User: The target is the bacterial antitoxin HigA: MEMYDPPSPGEFINTVYLEPAGLSYIDCAQSLGLPPSTLEQILDGSQSITPELAEKLSHGLGSSPESWLRMQEVYDAWQRRISVAGNVVK
The starting antibody Fv: VH: EVHLVESGGGLVQPGRSLRLSCAASGFTFSDYDMHWVRQAPGKGLEWVSDISRDGSSTGYADSVKGRFTVSRDNAKNSLYLQMNSLRGEDTAIYYCAKFETFPDFDDDDDLDVWGQGTTVTVSS VL: DIQMTQSPILLSASVGDRVTITCRASQSIFRFANWYQQRTNGSPRLLIYAASELESGVPSRFSGSGSGTDFTLTINSLQPDDEADYYCQQLLFLLPVTFGAGTRLEIK

Co-folded model of the target and the binder:
Amino acid sequence: MEMYDPPSPGEFINTVYLEPAGLSYIDCAQSLGLPPSTLEQILDGSQSITPELAEKLSHGLGSSPESWLRMQEVYDAWQRRISVAGNVVK
Amino acid sequence: EVHLVESGGGLVQPGRSLRLSCAASGFTFSDYDMHWVRQAPGKGLEWVSDISRDGSSTGYADSVKGRFTVSRDNAKNSLYLQMNSLRGEDTAIYYCAKFETFPDFDDDDDLDVWGQGTTVTVSS
Amino acid sequence: DIQMTQSPILLSASVGDRVTITCRASQSIFRFANWYQQRTNGSPRLLIYAASELESGVPSRFSGSGSGTDFTLTINSLQPDDEADYYCQQLLFLLPVTFGAGTRLEIK
């Protein structure tokens, strides 16, 4: 069963880590060892989670690289479904 | 065929220690984070502790921090909870459990697994 | 920690009724909310996962809805075997799991 309306990895990072702590993406990127522009692209959805990014996210934020990649896959599957449904919805 | 079986409960005096065990079978234990959840008599479910699949990360409820230690032995498919400095408020049925966070793609075997629980009674 | 505020604590209803139990999370948990049933002397049983998905073997009279902070479990056409305690759960990964305080559903 595929998840309905899952968050993107960027939405997850913002909602779970940045907003509650009042952290800027710049500060978060520094702690992750990422260029701030890369994290900004993750947050706005223009950068998908690659295996390399998943390693950095898991090291800095927790969980496993597999979990971060799975979150991206679940989100991508949802986006394809609503793209098809949007083309036929009145 | 998926089972979690808790053991090690009993009657103990306040201030003493007890070690709970959970034996897993029917799934690849080392692929999953594991949890301890307890339920005091007549009360609701209270999360107690978790441990990551490789054992590298642990978490605890504030009520047990510093007194309880979770561990696992993936070679033995076993989860443990060492409970020190027990108090009356630790009296409960203790469950071990497996939770699934991402229930997507293909039906996962047993999205959620709970044992039958083991009873700990802390009484003077 | 994320608080899950569940209401009501006690619900009394008759066979055939439609009942609603709610949970509010202290911050957005997206759709990472589960609902459990626990009958007297039983272990918790998963009913609903991912806010609205029905677990295998659970009757279709059970349904879940919500996202973000507000979640609802609905039981349509209440049956005698539905007498139990009900719990919501959040499991937003990387954070401690938390449960609602529970709702005791009694059948008149």
How does it sit?

Advisor: With each chain numbered sequentially, heavy CDR-H3 lies along a target helix: F102 against R70 and M71, D104 salt-bridged to R70, F105 on V74 and A77. Light F30, F32 and L92 to L95 cover a largely hydrophobic patch around target P7, F12, V16 and W68. All structures and binding effects here are computed, not measured, and may be mistaken.

User: What does the first step, heavy D104G with light F30S/L94Y, do?

Advisor: It falls far behind in the prediction, with no reliable pose. Losing both the salt bridge to target R70 and the ring covering P7 and F12 may be responsible, but the substitutions cannot be separated.

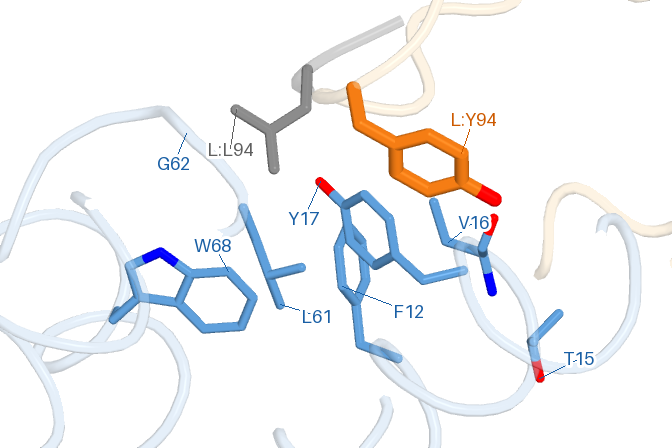
Light L94Y laid onto the earlier pose near target Y17, L61 and W68, with the old side chain gray, the new orange and target residues blue. Here and below, any dashes link polar atoms that lie close in one sampled model; some don't hold up in repeat predictions, and the text doesn't count them.

User: And heavy D104A with light F30R/R31Q?

Advisor: The modelled interface deteriorates. The pose shifts, and heavy D33 replaces D104 as partner to target R70. Light R30 pairs with target D5 and E11 but leaves F12 and T15, so charge may be a poor trade for aromatic packing.

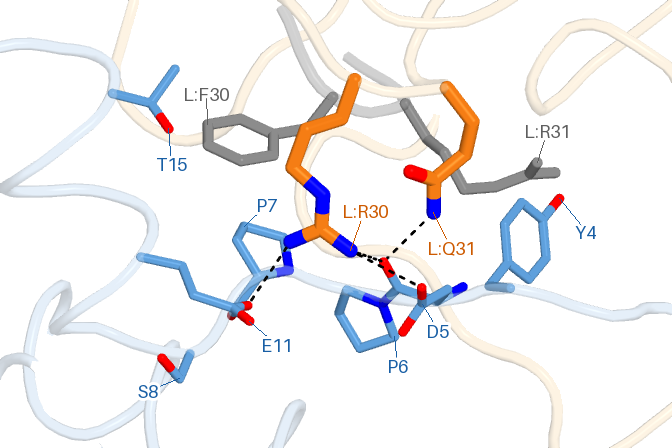
Light F30R/R31Q near target D5, P7 and E11.

User: What about heavy F99L/D104F with light L94F?

Advisor: This is predicted to bind better and becomes the template. Heavy F104 trades the salt bridge for packing on target E66, S67 and R70. Light F94 moves from L61 and G62 to F12 and W68, and heavy F102 gains M3, P7 and F12. Heavy position 99 makes no steady contact, so extra hydrophobic burial by the rings is a plausible cause.

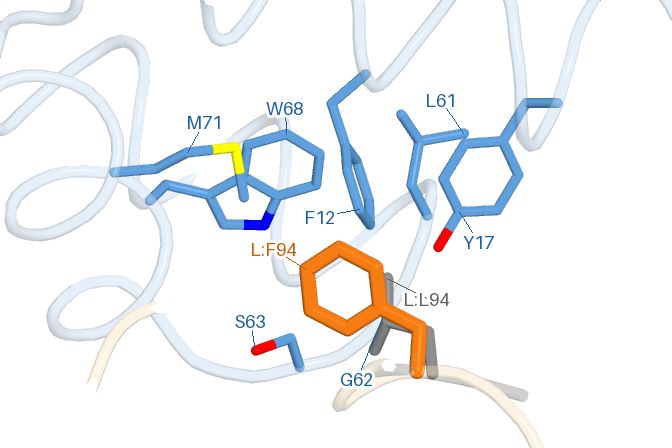
Light L94F among target F12, Y17 and W68.

User: Light S28T/F30W/F32L?

Advisor: It comes out behind in the prediction. Light T28 settles on target T15 and W30 adds V16, but L32 loses P7. Covering that proline may matter more than the additions.

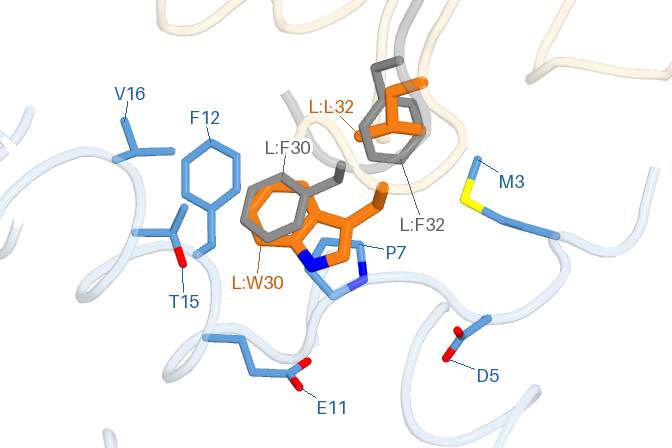
Light F30W/F32L near target M3, P7 and V16.

User: How does heavy D107Q with light F30L/L95M fare?

Advisor: It is predicted to bind much worse, and its pose is uncertain. Heavy D107 has no steady contact and light L95 only grazes target V16, which casts suspicion on removing light F30 from P7 and F12.

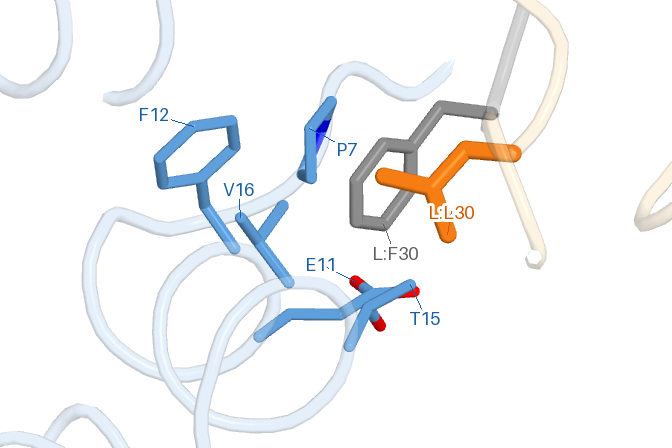
Light F30L near target P7, F12 and T15.

User: Heavy F105N with light S28L/F32D?

Advisor: The modelled interface deteriorates sharply, leaving no dependable pose. Both replaced rings rest on target M3 in the template, and polar groups probably suit that methionine poorly.

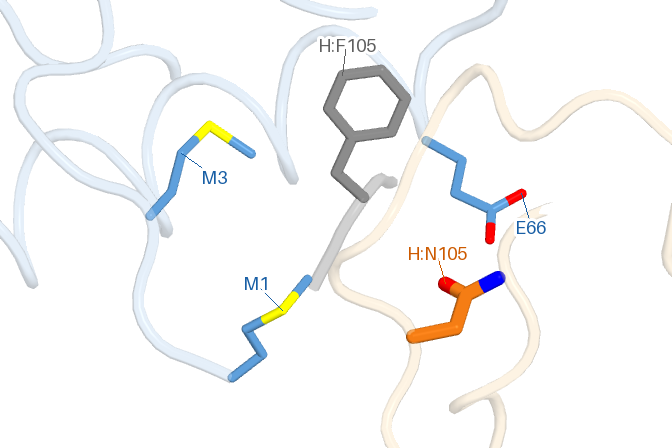
Heavy F105N laid onto the earlier pose near target M1 and M3.

User: What happens with light R31G/Y49H/F93L?

Advisor: Predicted binding is worse. Light G31 lets go of target Y4, framework H49 loses M1, and L93 keeps S63 but not S67. Each smaller side chain gives up some packing.

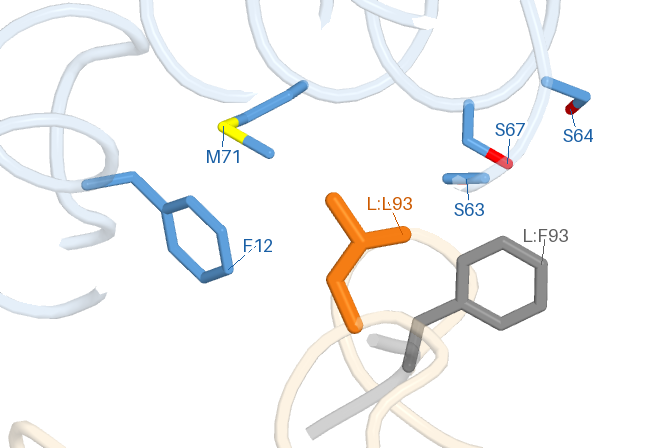
Light F93L near target S63 and S67.

User: And heavy P103F with light R31F?

Advisor: The pair lands far behind in the prediction. Heavy F103 moves from target S67 and R70 toward M3 and V74, and light F31 leaves Y4 for M3, P6 and P7. Meanwhile heavy F102 loses P7, F12 and M71, suggesting that the new rings displace a useful one.

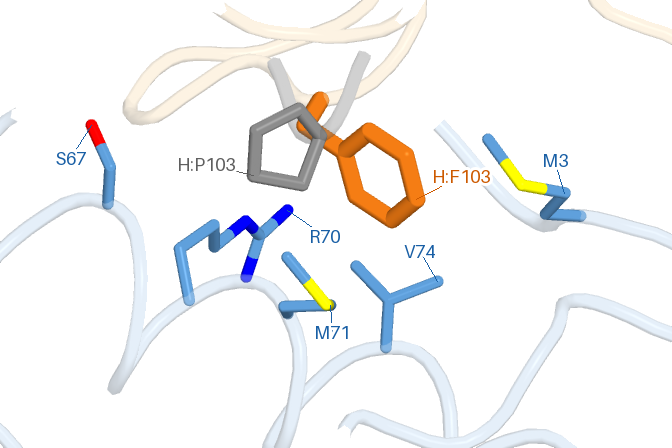
Heavy P103F near target M3, M71 and V74.

User: Light F32Y/F93L?

Advisor: The prediction is essentially unchanged, and the template stays. Light Y32 keeps target P7 but loses M3, while L93 again loses S67. This hints that the earlier F93L variant suffers mainly from R31G or Y49H.

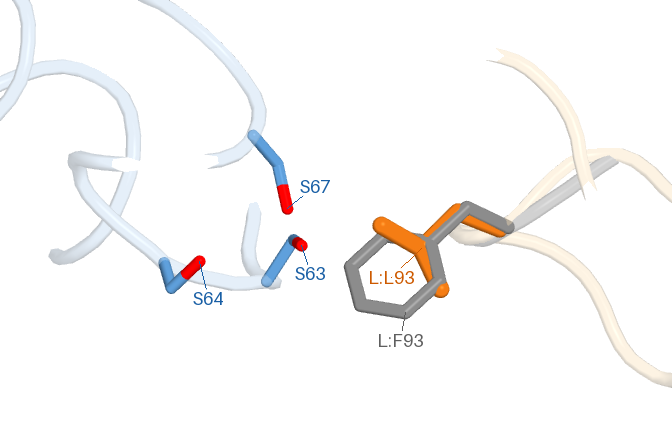
Light F93L beside target S63, S64 and S67.

User: What about heavy F104I/D108E with light E53Q?

Advisor: The modelled interface improves, making this the template. The pose shifts: heavy I104 lies farther along the target helix, on E73, V74 and A77, whose small nonpolar side chains at the latter positions should suit isoleucine. Heavy D33 gains a salt bridge to R70, although heavy R53 brings a like charge nearby and F102 leaves M3, P7 and F12. The other substituted residues make no steady contact but could influence the shift.

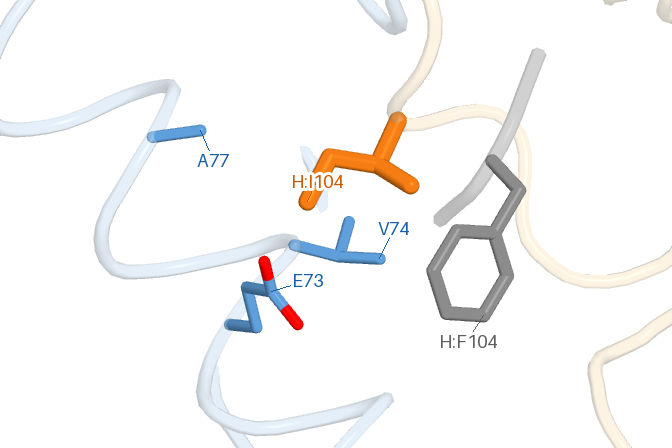
Heavy F104I, with the old binder laid onto the new pose, near target E73, V74 and A77.

User: Heavy F105Y/L111G?

Advisor: It comes out ahead in the prediction and is carried forward as the template. Where heavy F105 only brushes target E2, Y105 packs on A77, hydrogen-bonds to R80 and pairs backbones with M1. Heavy E100 and P103 also gain M1. G111 hardly touches the target, but its flexibility may help the loop close around the N-terminus.

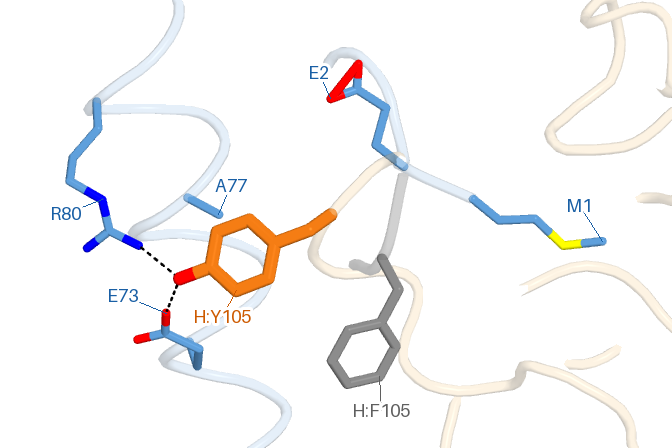
Heavy F105Y near target M1, A77 and R80.

User: Heavy P103F/D107V with light F32I?

Advisor: This is predicted to bind worse. Light I32 retains target M3 and P7, and heavy V107 forfeits only a glancing contact. Heavy F103 still covers M1 to M3 but lacks proline's backbone hydrogen bond to M3, perhaps because the loop is less constrained.

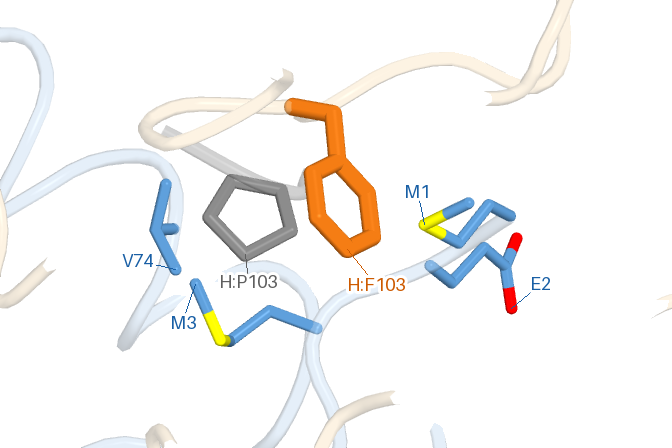
Heavy P103F against target M1, E2 and M3.

User: And heavy Y105F with light F32D/L92P?

Advisor: The modelled interface deteriorates badly, with no trustworthy pose. The hydroxyl available to target R80 disappears, a charge replaces the ring on M3 and P7, and proline may distort the loop over F12. Any could contribute.

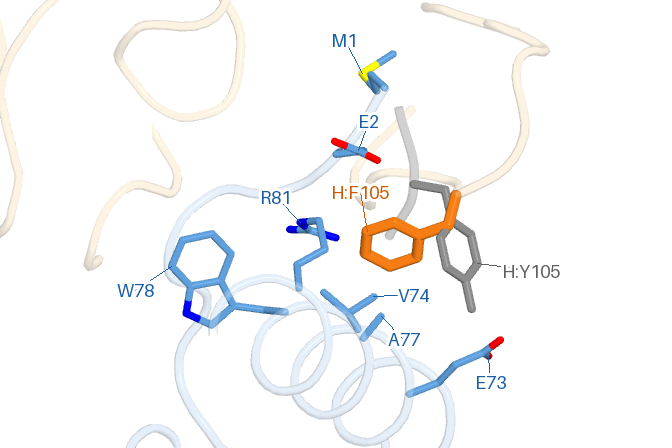
Heavy Y105F near target M1, A77 and R81.

User: What does heavy D110Y with light F30Y/L95I do?

Advisor: It trails far behind in the prediction. Light Y30 adds hydrogen bonds to target E11 and T15, but I95 loses V16. Heavy Y110 drops the aspartate's hydrogen bond to M1, and heavy E100 and P103 lose M1 too. Releasing the N-terminus seems to outweigh the gains.

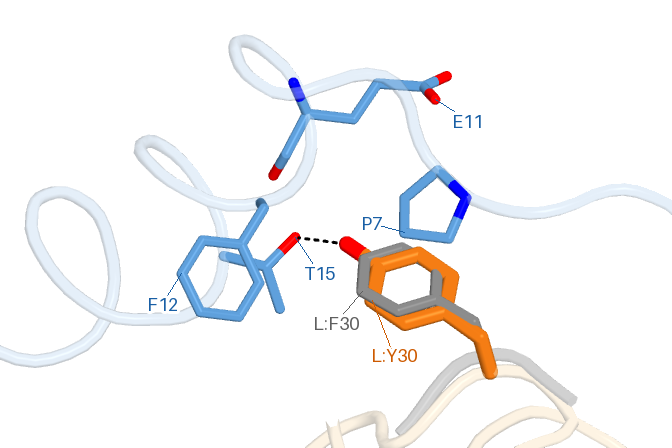
Light F30Y near target P7, E11 and T15.

User: Heavy P103N/I104L with light S28N?

Advisor: Predicted binding worsens. Light N28 gains packing on target T15, but heavy N103 loses M1 to M3, and L104 loses E73, V74 and the hydrogen bond to R81. The loop's shape may depend on rigid proline, branched isoleucine or both.

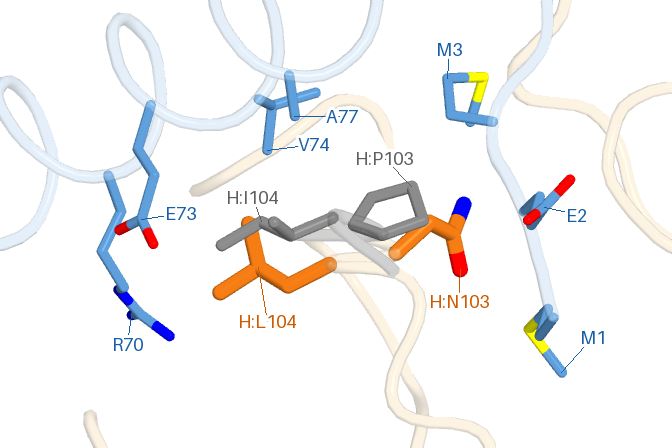
Heavy P103N/I104L near target M1, M3, E73 and V74.

User: Heavy D110N/D112N with light F30R?

Advisor: It is predicted to bind far worse, and no pose is convincing. The heavy substitutions remove negative charge near target M1, whose free amino group may favor it, while light R30 puts a charge where a ring covers P7 and T15.

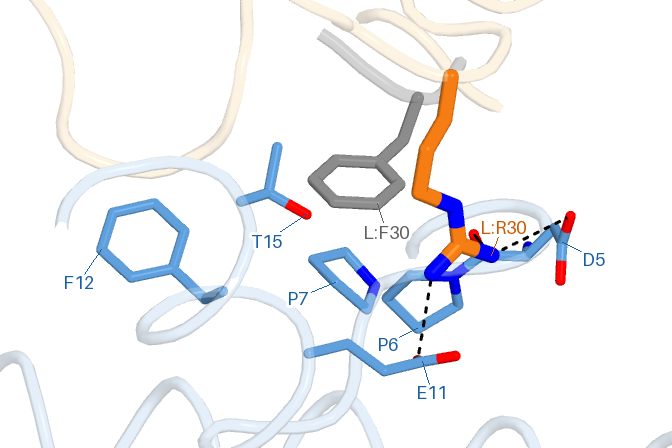
Light F30R near target P7, E11 and T15.

User: Which design is best overall?

Advisor: The template carrying heavy F99L/D104I/F105Y/D108E/L111G and light E53Q/L94F. It is far ahead of the start in the prediction, with a confidently modelled interface.
Its sequence: VH: EVHLVESGGGLVQPGRSLRLSCAASGFTFSDYDMHWVRQAPGKGLEWVSDISRDGSSTGYADSVKGRFTVSRDNAKNSLYLQMNSLRGEDTAIYYCAKLETFPIYDDEDDGDVWGQGTTVTVSS VL: DIQMTQSPILLSASVGDRVTITCRASQSIFRFANWYQQRTNGSPRLLIYAASQLESGVPSRFSGSGSGTDFTLTINSLQPDDEADYYCQQLLFFLPVTFGAGTRLEIK

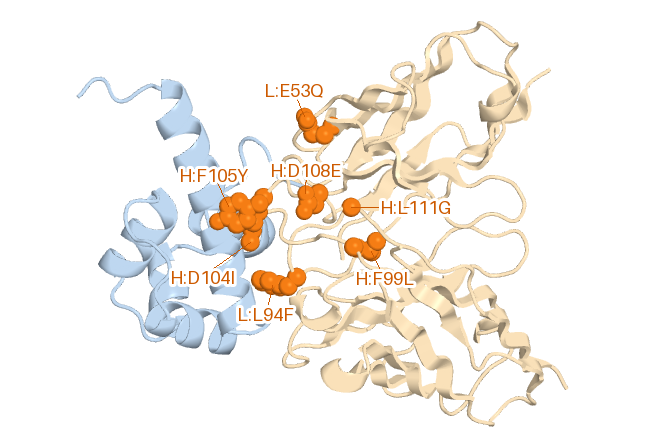
The final complex, with the target pale blue, the binder pale orange and side chains differing from the start as orange spheres.

User: What does this target want from a binder?

Advisor: The predictions favor hydrophobic cover over target P7, F12, V16, W68 and M71, supplied by phenylalanine at light 30 and 94, a ring at 32, and nonpolar residues at 92, 93 and 95. Along the target's 70 to 81 stretch, they favor heavy F102 and I104 for packing, D33 opposite R70, and Y105 reaching R80. Heavy P103, Y105 and an acidic D110 hold the target's N-terminus.

They disfavor variants that replace light F30 or heavy P103, put aspartate at light 32, or give up the hold on M1, even when contacts appear elsewhere. Since substitutions always come in groups, each single-position preference remains an inference.